# Mutating a minibinder against an HxlR-type helix-turn-helix protein

The target was an HTH hxlR-type domain-containing protein from Caulobacteraceae, possibly just one domain of it.

Target sequence: MHPMLERSIEVLGDRWTAHLVAASFYGLTRFKDLQAELKVASNILTDRLSRLVERGMLQKHLYQTRPERWEYRLTQEGRDFFPLIAALMAWGDRWLSTEAGPPEILTHACGARLVPVVRCGACDGPVDVKTTTLA

Starting minibinder: DRERRSERIATFANYILFLAQLAKAMARGQGPEFLRRFREWLRNPGRFDREGEDDLLEFFRDFFRR

A model of the two together, with the target as the first chain:
């Protein structure tokens, strides 16, 4: 099952790659902006960006041709990671927030505070351990 | 502003790290223990006597220590 999953978990478990993914959610795409945000040496940033591209979380995009200049954009896989984090934040804010400080507030495009909900894509029903076969 | 953005980015990074470490614990059959110790860690005021920005990283290292 697990070589690709384990590799992905280990990559995201590195503080620099986690920080890069977070910065990418905020639209930081260029090496200089990412470096300023992470405050990290160029060789470390280059290595970590390479790992995220290899893993399929980011992709390189040419935005200037003379001279060639590249940016790093989230792939669909990378963007799909955001709902997982939003749900974790909501769960953590509700159940683990005693010493965590104030809850994060995210605004959805509908104008309201984001309330992430997980539903079964096949039937739009709630997801619950009591109604899921865990074999 | 830029400072608030950087703080929010750091918060997201911490949630990403937490998810990755929790998944690692679950793969080892240690998910419930990880969450229990994390909740205890959050409630421990002695933990805050350290002024390291990496207190969370220390929890992860400590949990997975050989």
């Amino acid at each position: 099952m697990h070589p690709m999953l384990e590799r992905s978990i280990e990559v995201l478990g590195d503080r620099w790659t986690a920080h890069l993914v977070a910065a990418s959610f905020y639209g930081l795409t260029r090496f200089k902006d990412l470096q300023a945000e992470l405050k990290v040496a160029s060789n470390i940033l280059t290595d970590r960006l390479s790992r995220l591209v290899e893993r399929g979380m980011l992709q390189k995009h040419l935005y200037q041709t003379r001279p060639e200049r590249w940016e790093y954009r989230l792939t669909q896989e990378g963007r799909d990671f955001f709902p997982l984090i939003a749900a974790l934040m909501a769960w953590g804010d509700r159940w683990l927030s005693t010493e965590a400080g104030p809850p994060e507030i995210l605004t959805h495009a509908c104008g309201a505070r984001l309330v992430p909900v997980v539903r079964c894509g096949a039937c739009d029903g709630p997801v619950d351990v009591k109604t899921t076969t865990l074999a | 502003d830029r400072e608030r953005r950087s703080e929010r980015i750091a918060t997201f990074a911490n949630y990403i790290l937490f998810l990755a470490q929790l998944a690692k614990a679950m793969a080892r059959g240690q998910g419930p223990e990880f969450l229990r110790r994390f909740r205890e860690w959050l409630r421990n005021p002695g933990r805050f006597d350290r002024e390291g920005e990496d207190d969370l990283l220390e929890f992860f290292r400590d949990f997975f220590r050989r």

All structures and effects here came from comparing computed models of the complex, and none was measured.

## Helix 1 and the target's hydrophobic surface

In round 1, variant F12Y/A13F was predicted to behave as a weaker binder than the starting design. The binder's F12 had sat among target A22, F25, Y26, F82, I85, M89 and L106, with A13 against target H19. The variant could not be placed reliably, so its contacts were unknown. A hydroxyl in that greasy pocket or a ring replacing a methyl could each have been the problem.

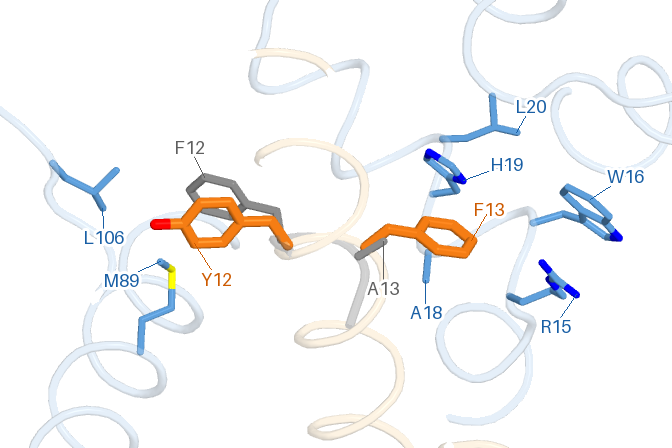
F12Y/A13F laid onto the starting pose near target A18, H19, M89 and L106, with old side chains gray, new ones orange and target residues blue. Throughout, dashed lines are the polar contacts of just the one model drawn; some don't hold up in repeat predictions, and the text doesn't count them.

With L19W/Q21H in round 2, the modelled complex seemed far more tightly bound, and this became the current lead. The binder's L19 had touched target F81 and L88, whereas W19 also reached I9, L12, L84 and I85. Binder H21 settled against target G13, which the glutamine had only grazed. A broad indole covering a hydrophobic patch is the natural explanation, though the two mutations were not separated.

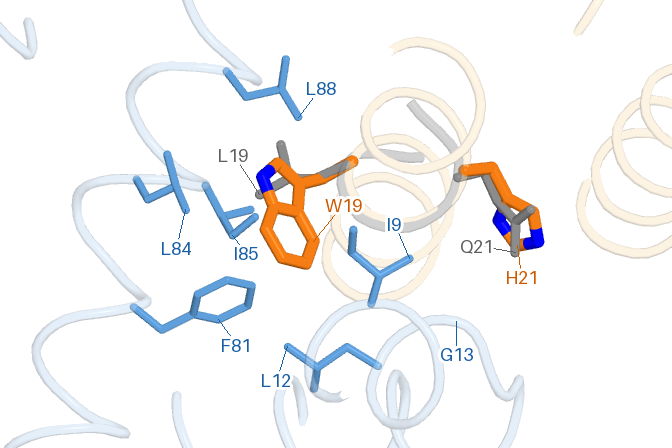
L19W/Q21H with target I9, L12, G13, F81, L84, I85 and L88.

Making I9V/T11H in round 3 sent predicted binding sharply down from the current lead. Binder V9 kept the isoleucine's partners, target A22, A23, Y26 and E37, while position 11 traded target E104 for P103. Valine may have filled the site less well, or histidine may have fitted poorly, but the contacts did little to explain so large a drop.

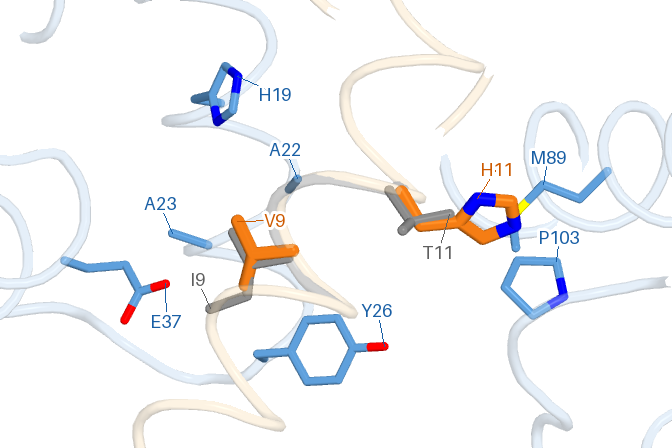
I9V/T11H near target A22, A23, Y26, E37 and P103.

Round 4's variant, A13T/E53Q, was predicted to be about equivalent to the current lead and was not kept. Binder T13 lay against target A18 and H19, as alanine had. On helix 3, the binder's E53 had made a salt bridge to target R15 and a hydrogen bond to H19, whereas Q53 only hydrogen-bonded to R15. The charge looked dispensable here, unless threonine was compensating.

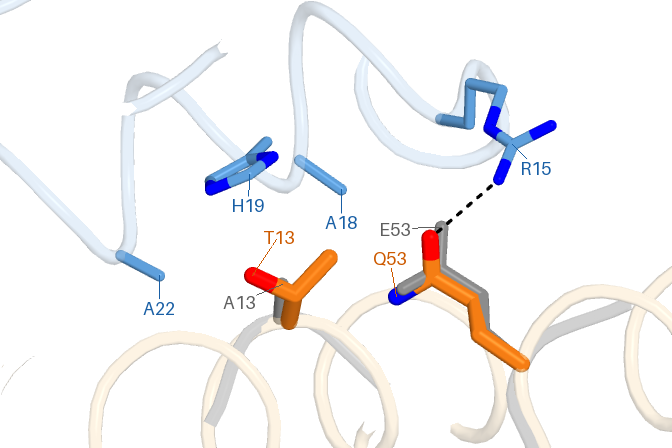
A13T/E53Q beside target R15, A18, H19 and A22.

With T11V/Y15W in round 5, the complex seemed more tightly bound in the model, and both mutations joined the current lead. Binder Y15 had rested on target M89 and hydrogen-bonded to D93. W15 gave up that bond and lay across L88, M89 and G92, while binder V11 only brushed target E104. Glycine leaves room for a flat ring, so wider nonpolar coverage plausibly outweighed the lost bond.

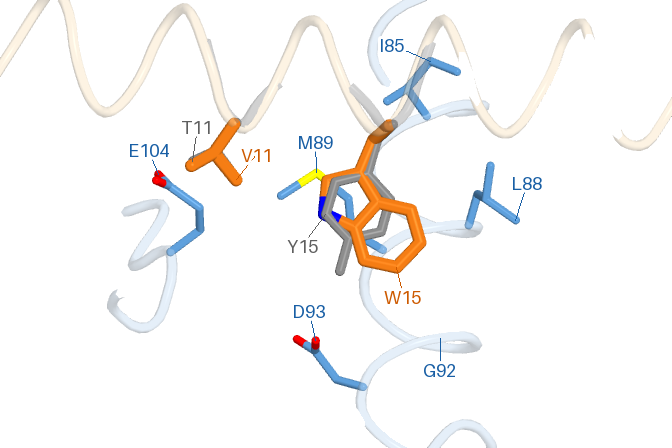
T11V/Y15W with target L88, M89, G92, D93 and E104.

## Along helix 1 and across to helix 3

Making A23L/A27R in round 6 left predicted binding about where it was, so neither mutation was retained. Binder L23 met target I9 just as alanine had, and position 27 exchanged a contact with target M1 for a salt bridge to E6. Ion pairs at an interface's edge compete with water, which may be why this one brought no net benefit.

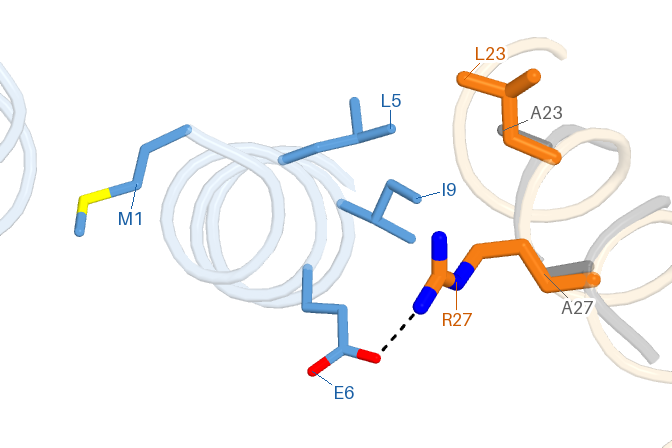
A23L/A27R near target M1, E6 and I9.

In round 7, variant I9P/E53V behaved as a badly compromised binder in the prediction. Binder P9 lost touch with target A23, and V53 still touched target R15 but had no polar link to it or H19. Nearby, the binder's R5 came off target Y26 and L28, and its S6 lost a hydrogen bond to target E37. Proline lacks the backbone NH a helix needs, so it may have distorted the start of helix 1.

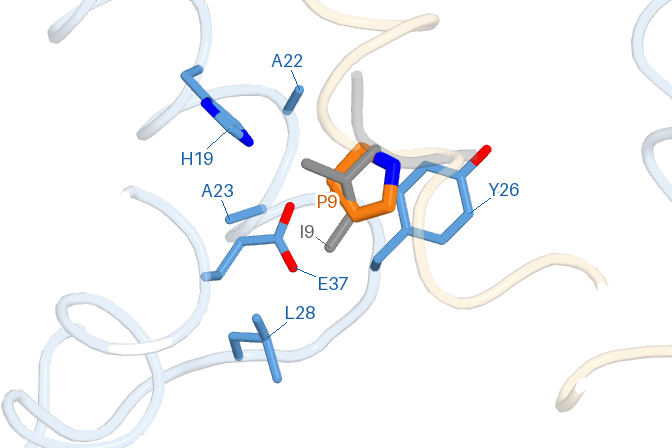
The I9P site with target A22, A23, Y26, L28 and E37.

With W15Y/F48Q in round 8, the modelled complex seemed much more loosely bound. Restoring tyrosine at binder position 15 recovered the hydrogen bond to target D93 but gave up G92, consistent with tryptophan suiting this surface better. In the binder's loop, F48 had skimmed target A100 and Q48 found no lasting partner. This loss was larger than round 5's gain, so the loop mutation may have contributed.

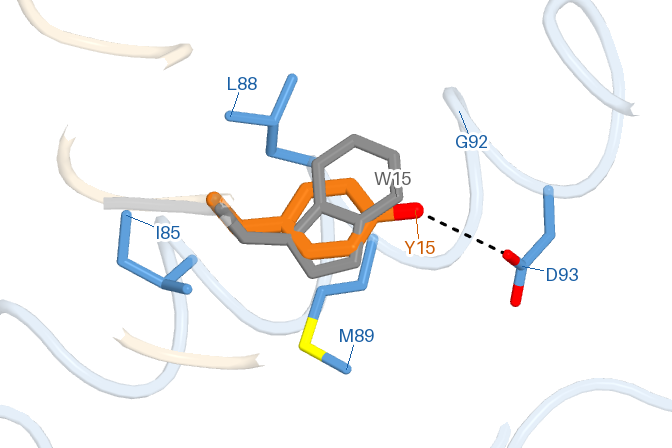
W15Y with target L88, M89, G92 and D93.

Making I9Q/E53Q in round 9 lowered predicted binding a great deal. Binder Q9 stayed against target A23, Y26 and E37 but left A22. Binder Q53 hydrogen-bonded to target R15 and H19, without the salt bridge. Since E53Q had been part of a neutral pair in round 4, the likelier cause was putting a polar amide where isoleucine had covered a largely nonpolar site.

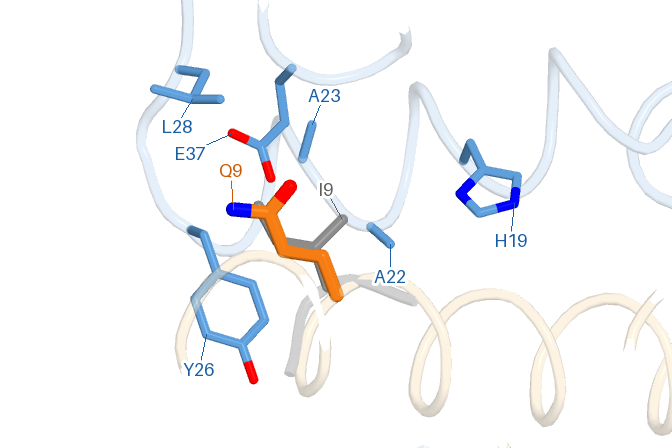
The I9Q site beside target A22, A23, Y26 and E37.

Variant R5W/I16L, in round 10, was predicted to be a much poorer binder. The binder's R5 had touched target Y26 and L28 and formed a salt bridge with E37, while W5 kept only Y26. Binder L16 had the same neighbors as isoleucine: target A18, V21, A22, F81 and I85. Losing the arginine's interactions could explain the result, but so could a differently branched side chain in a snug pocket.

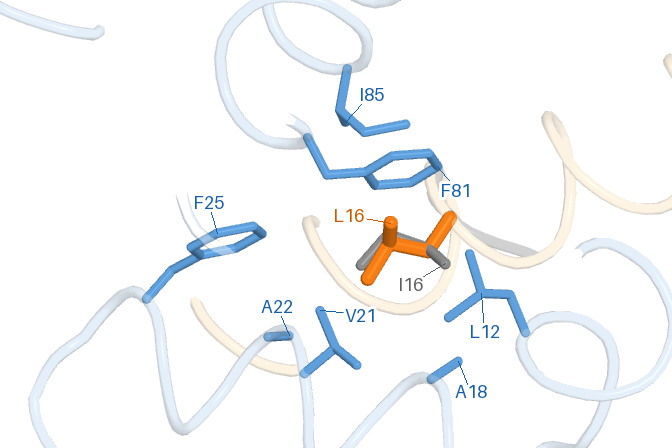
I16L among target A18, V21, A22, F81 and I85.

## The surface around target G13 and the binder's loop

With H21F/R47Q in round 11, the complex seemed far more loosely bound in the model. Binder F21 made only glancing contact with target G13, where histidine had rested, and the binder's L17 and E53 both lost packing against target R15. Loop position 47 had no persistent target contact before or after. Histidine's smaller, polar ring may suit the G13 surface better, though an indirect effect of R47Q remained possible.

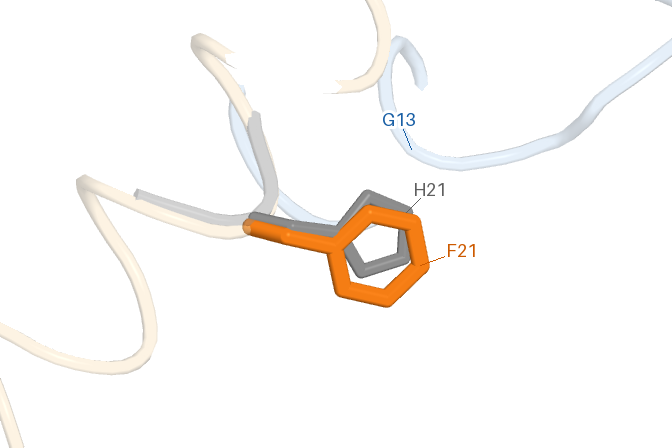
H21F next to target G13.

Making F48K/D49Y in round 12 drove predicted binding steeply down. The binder lost F48's light touch on target A100, and its A13 came away from target A18. Neither new residue engaged the target steadily, nor had D49. The contacts did not account for the size of the loss, which might reflect a change in the binder's own loop.

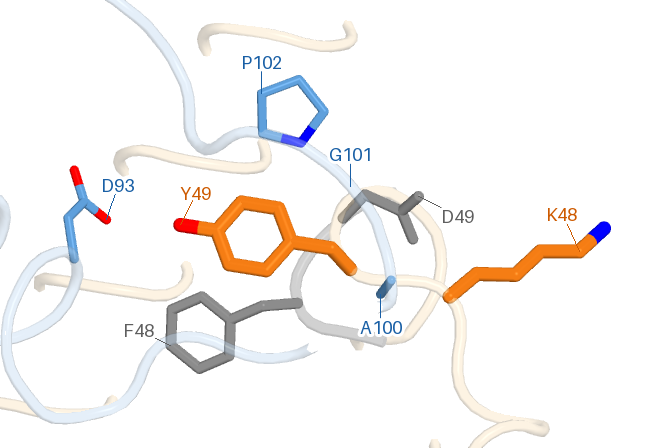
F48K/D49Y near target D93, A100, G101 and P102.

In round 13, variant A20F/E53Y was predicted to behave as a severely weakened binder. Binder A20 had lightly touched target I9, L12 and G13, and F20 pressed on those plus S8 and F81. Meanwhile, binder W19 lost target L12 and binder A23 lost target I9, suggesting that the ring crowded its neighbors out. Binder Y53 also lacked glutamate's polar bonds to target R15 and H19.

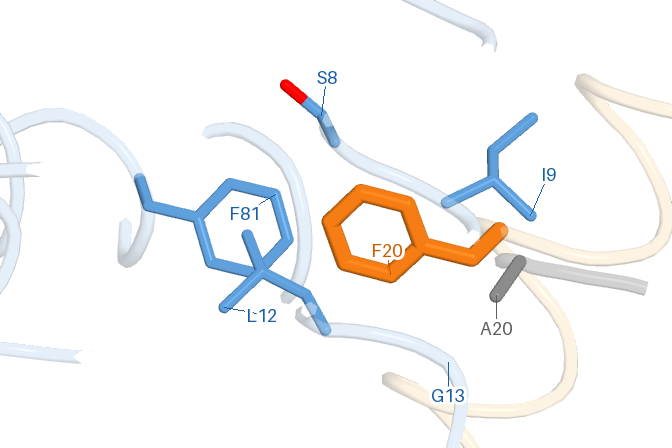
A20F with target S8, I9, L12, G13 and F81.

## Helix 2 and the flanks of helix 1

With L42R/F48M in round 14, the modelled complex seemed more tightly bound, making this the current lead. On helix 2, binder L42 had leaned on target L96, whereas R42 only skirted L96, S97 and T98. Binder M48 had no stable target contact, although binder L17 regained target D14. These contacts did not explain the gain. Arginine may suit the exposed, partly polar edge, and methionine may preserve a nonpolar role within the binder that glutamine and lysine could not.

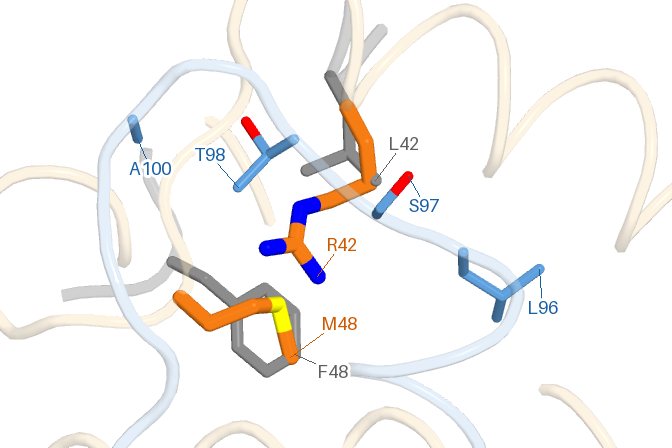
L42R/F48M near target L96, S97, T98 and A100.

Making R39Y/R42Q in round 15 brought predicted binding down. Both new binder residues sat against target L96, which the arginines had barely reached, but binder W19 lost target L88 and binder A20 lost target I9. Closer contact at the edge may have cost some fit along helix 1. Removing two positive charges could also have mattered.

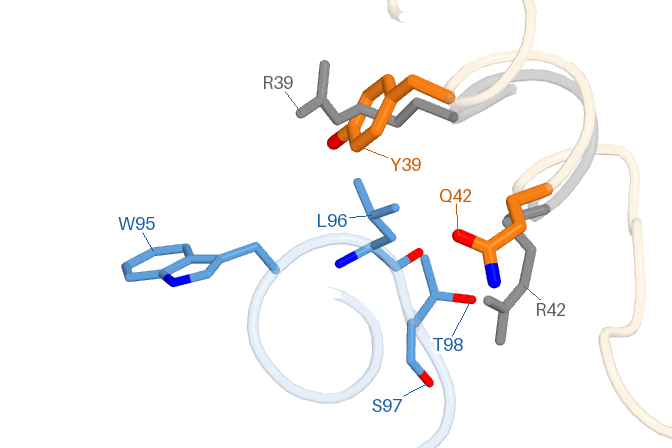
R39Y/R42Q beside target W95, L96, S97 and T98.

Round 16's variant, A20L/P45R, was a heavily compromised binder according to the prediction. Binder position 20 added target L12 to its contact with I9, but binder W19 lost L12 and binder H21 lost target G13. This echoed the apparent crowding with A20F. Position 45 had no consistent target contact either way, though removing proline could have loosened the binder's loop.

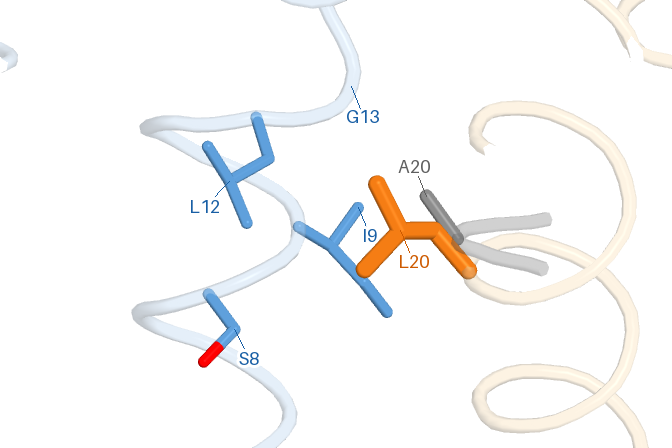
A20L with target S8, I9, L12 and G13.

With I9L/L57I in round 17, the complex seemed more loosely bound in the model. Binder L9 retained target A22, A23, Y26 and E37, and binder I57 stayed on target R15 as leucine had. However, binder R8 left target Y26, and target E37 swapped its salt bridge from binder R50 to R5. Both mutations only changed branching, so the cost was probably one of shape.

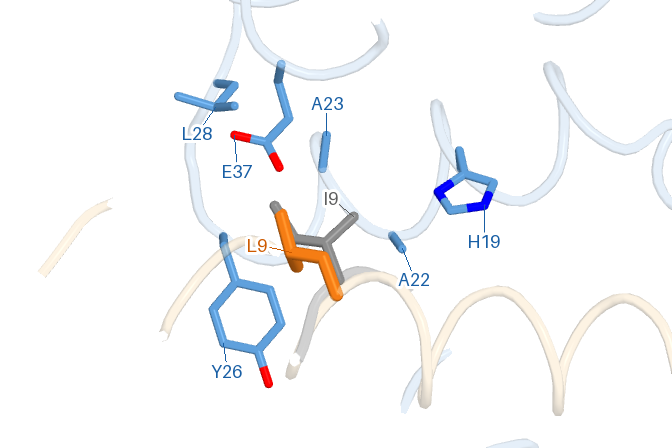
The I9L site near target A22, A23, Y26 and E37.

## The whole interface

The best design was the lead from round 14, carrying T11V/Y15W/L19W/Q21H/L42R/F48M. It had a confidently modelled interface and was predicted to bind far better than the starting design.

Final sequence: DRERRSERIAVFANWILFWAHLAKAMARGQGPEFLRRFREWRRNPGRMDREGEDDLLEFFRDFFRR

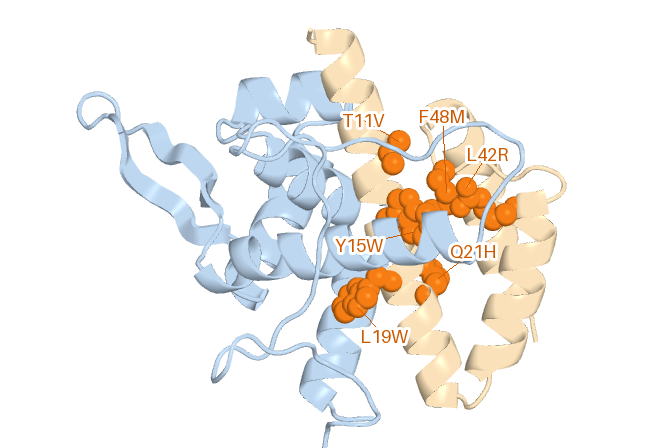
The final complex, with the target pale blue, the binder pale orange and side chains that differ from the start shown as orange spheres.

Mutations always came in pairs, so preferences at single positions are inferences. The predictions favored a hydrophobic face on binder helix 1, with F12 in the pocket lined by target F25, F82 and M89, and I16 against target V21, F81 and I85. They favored tryptophan at binder position 15, over target M89 and G92, and at 19, over target L12, F81, I85 and L88. Isoleucine looked best at binder position 9, since every variant with valine, proline, glutamine or leucine there fared worse. Binder position 20 appeared to need a small residue, with histidine beside it facing target G13.

Around that core, the models favored keeping binder R5 near target Y26 and E37, and E53 and D54 paired with target R15, although glutamine at 53 seemed tolerable. They also favored arginines at binder positions 39 and 42 and a nonpolar residue at 48, for less clear reasons. They argued against proline in helix 1, extra bulk at positions 12 and 13 together, and enlarging position 20, where added contacts seemed to displace those already made by W19.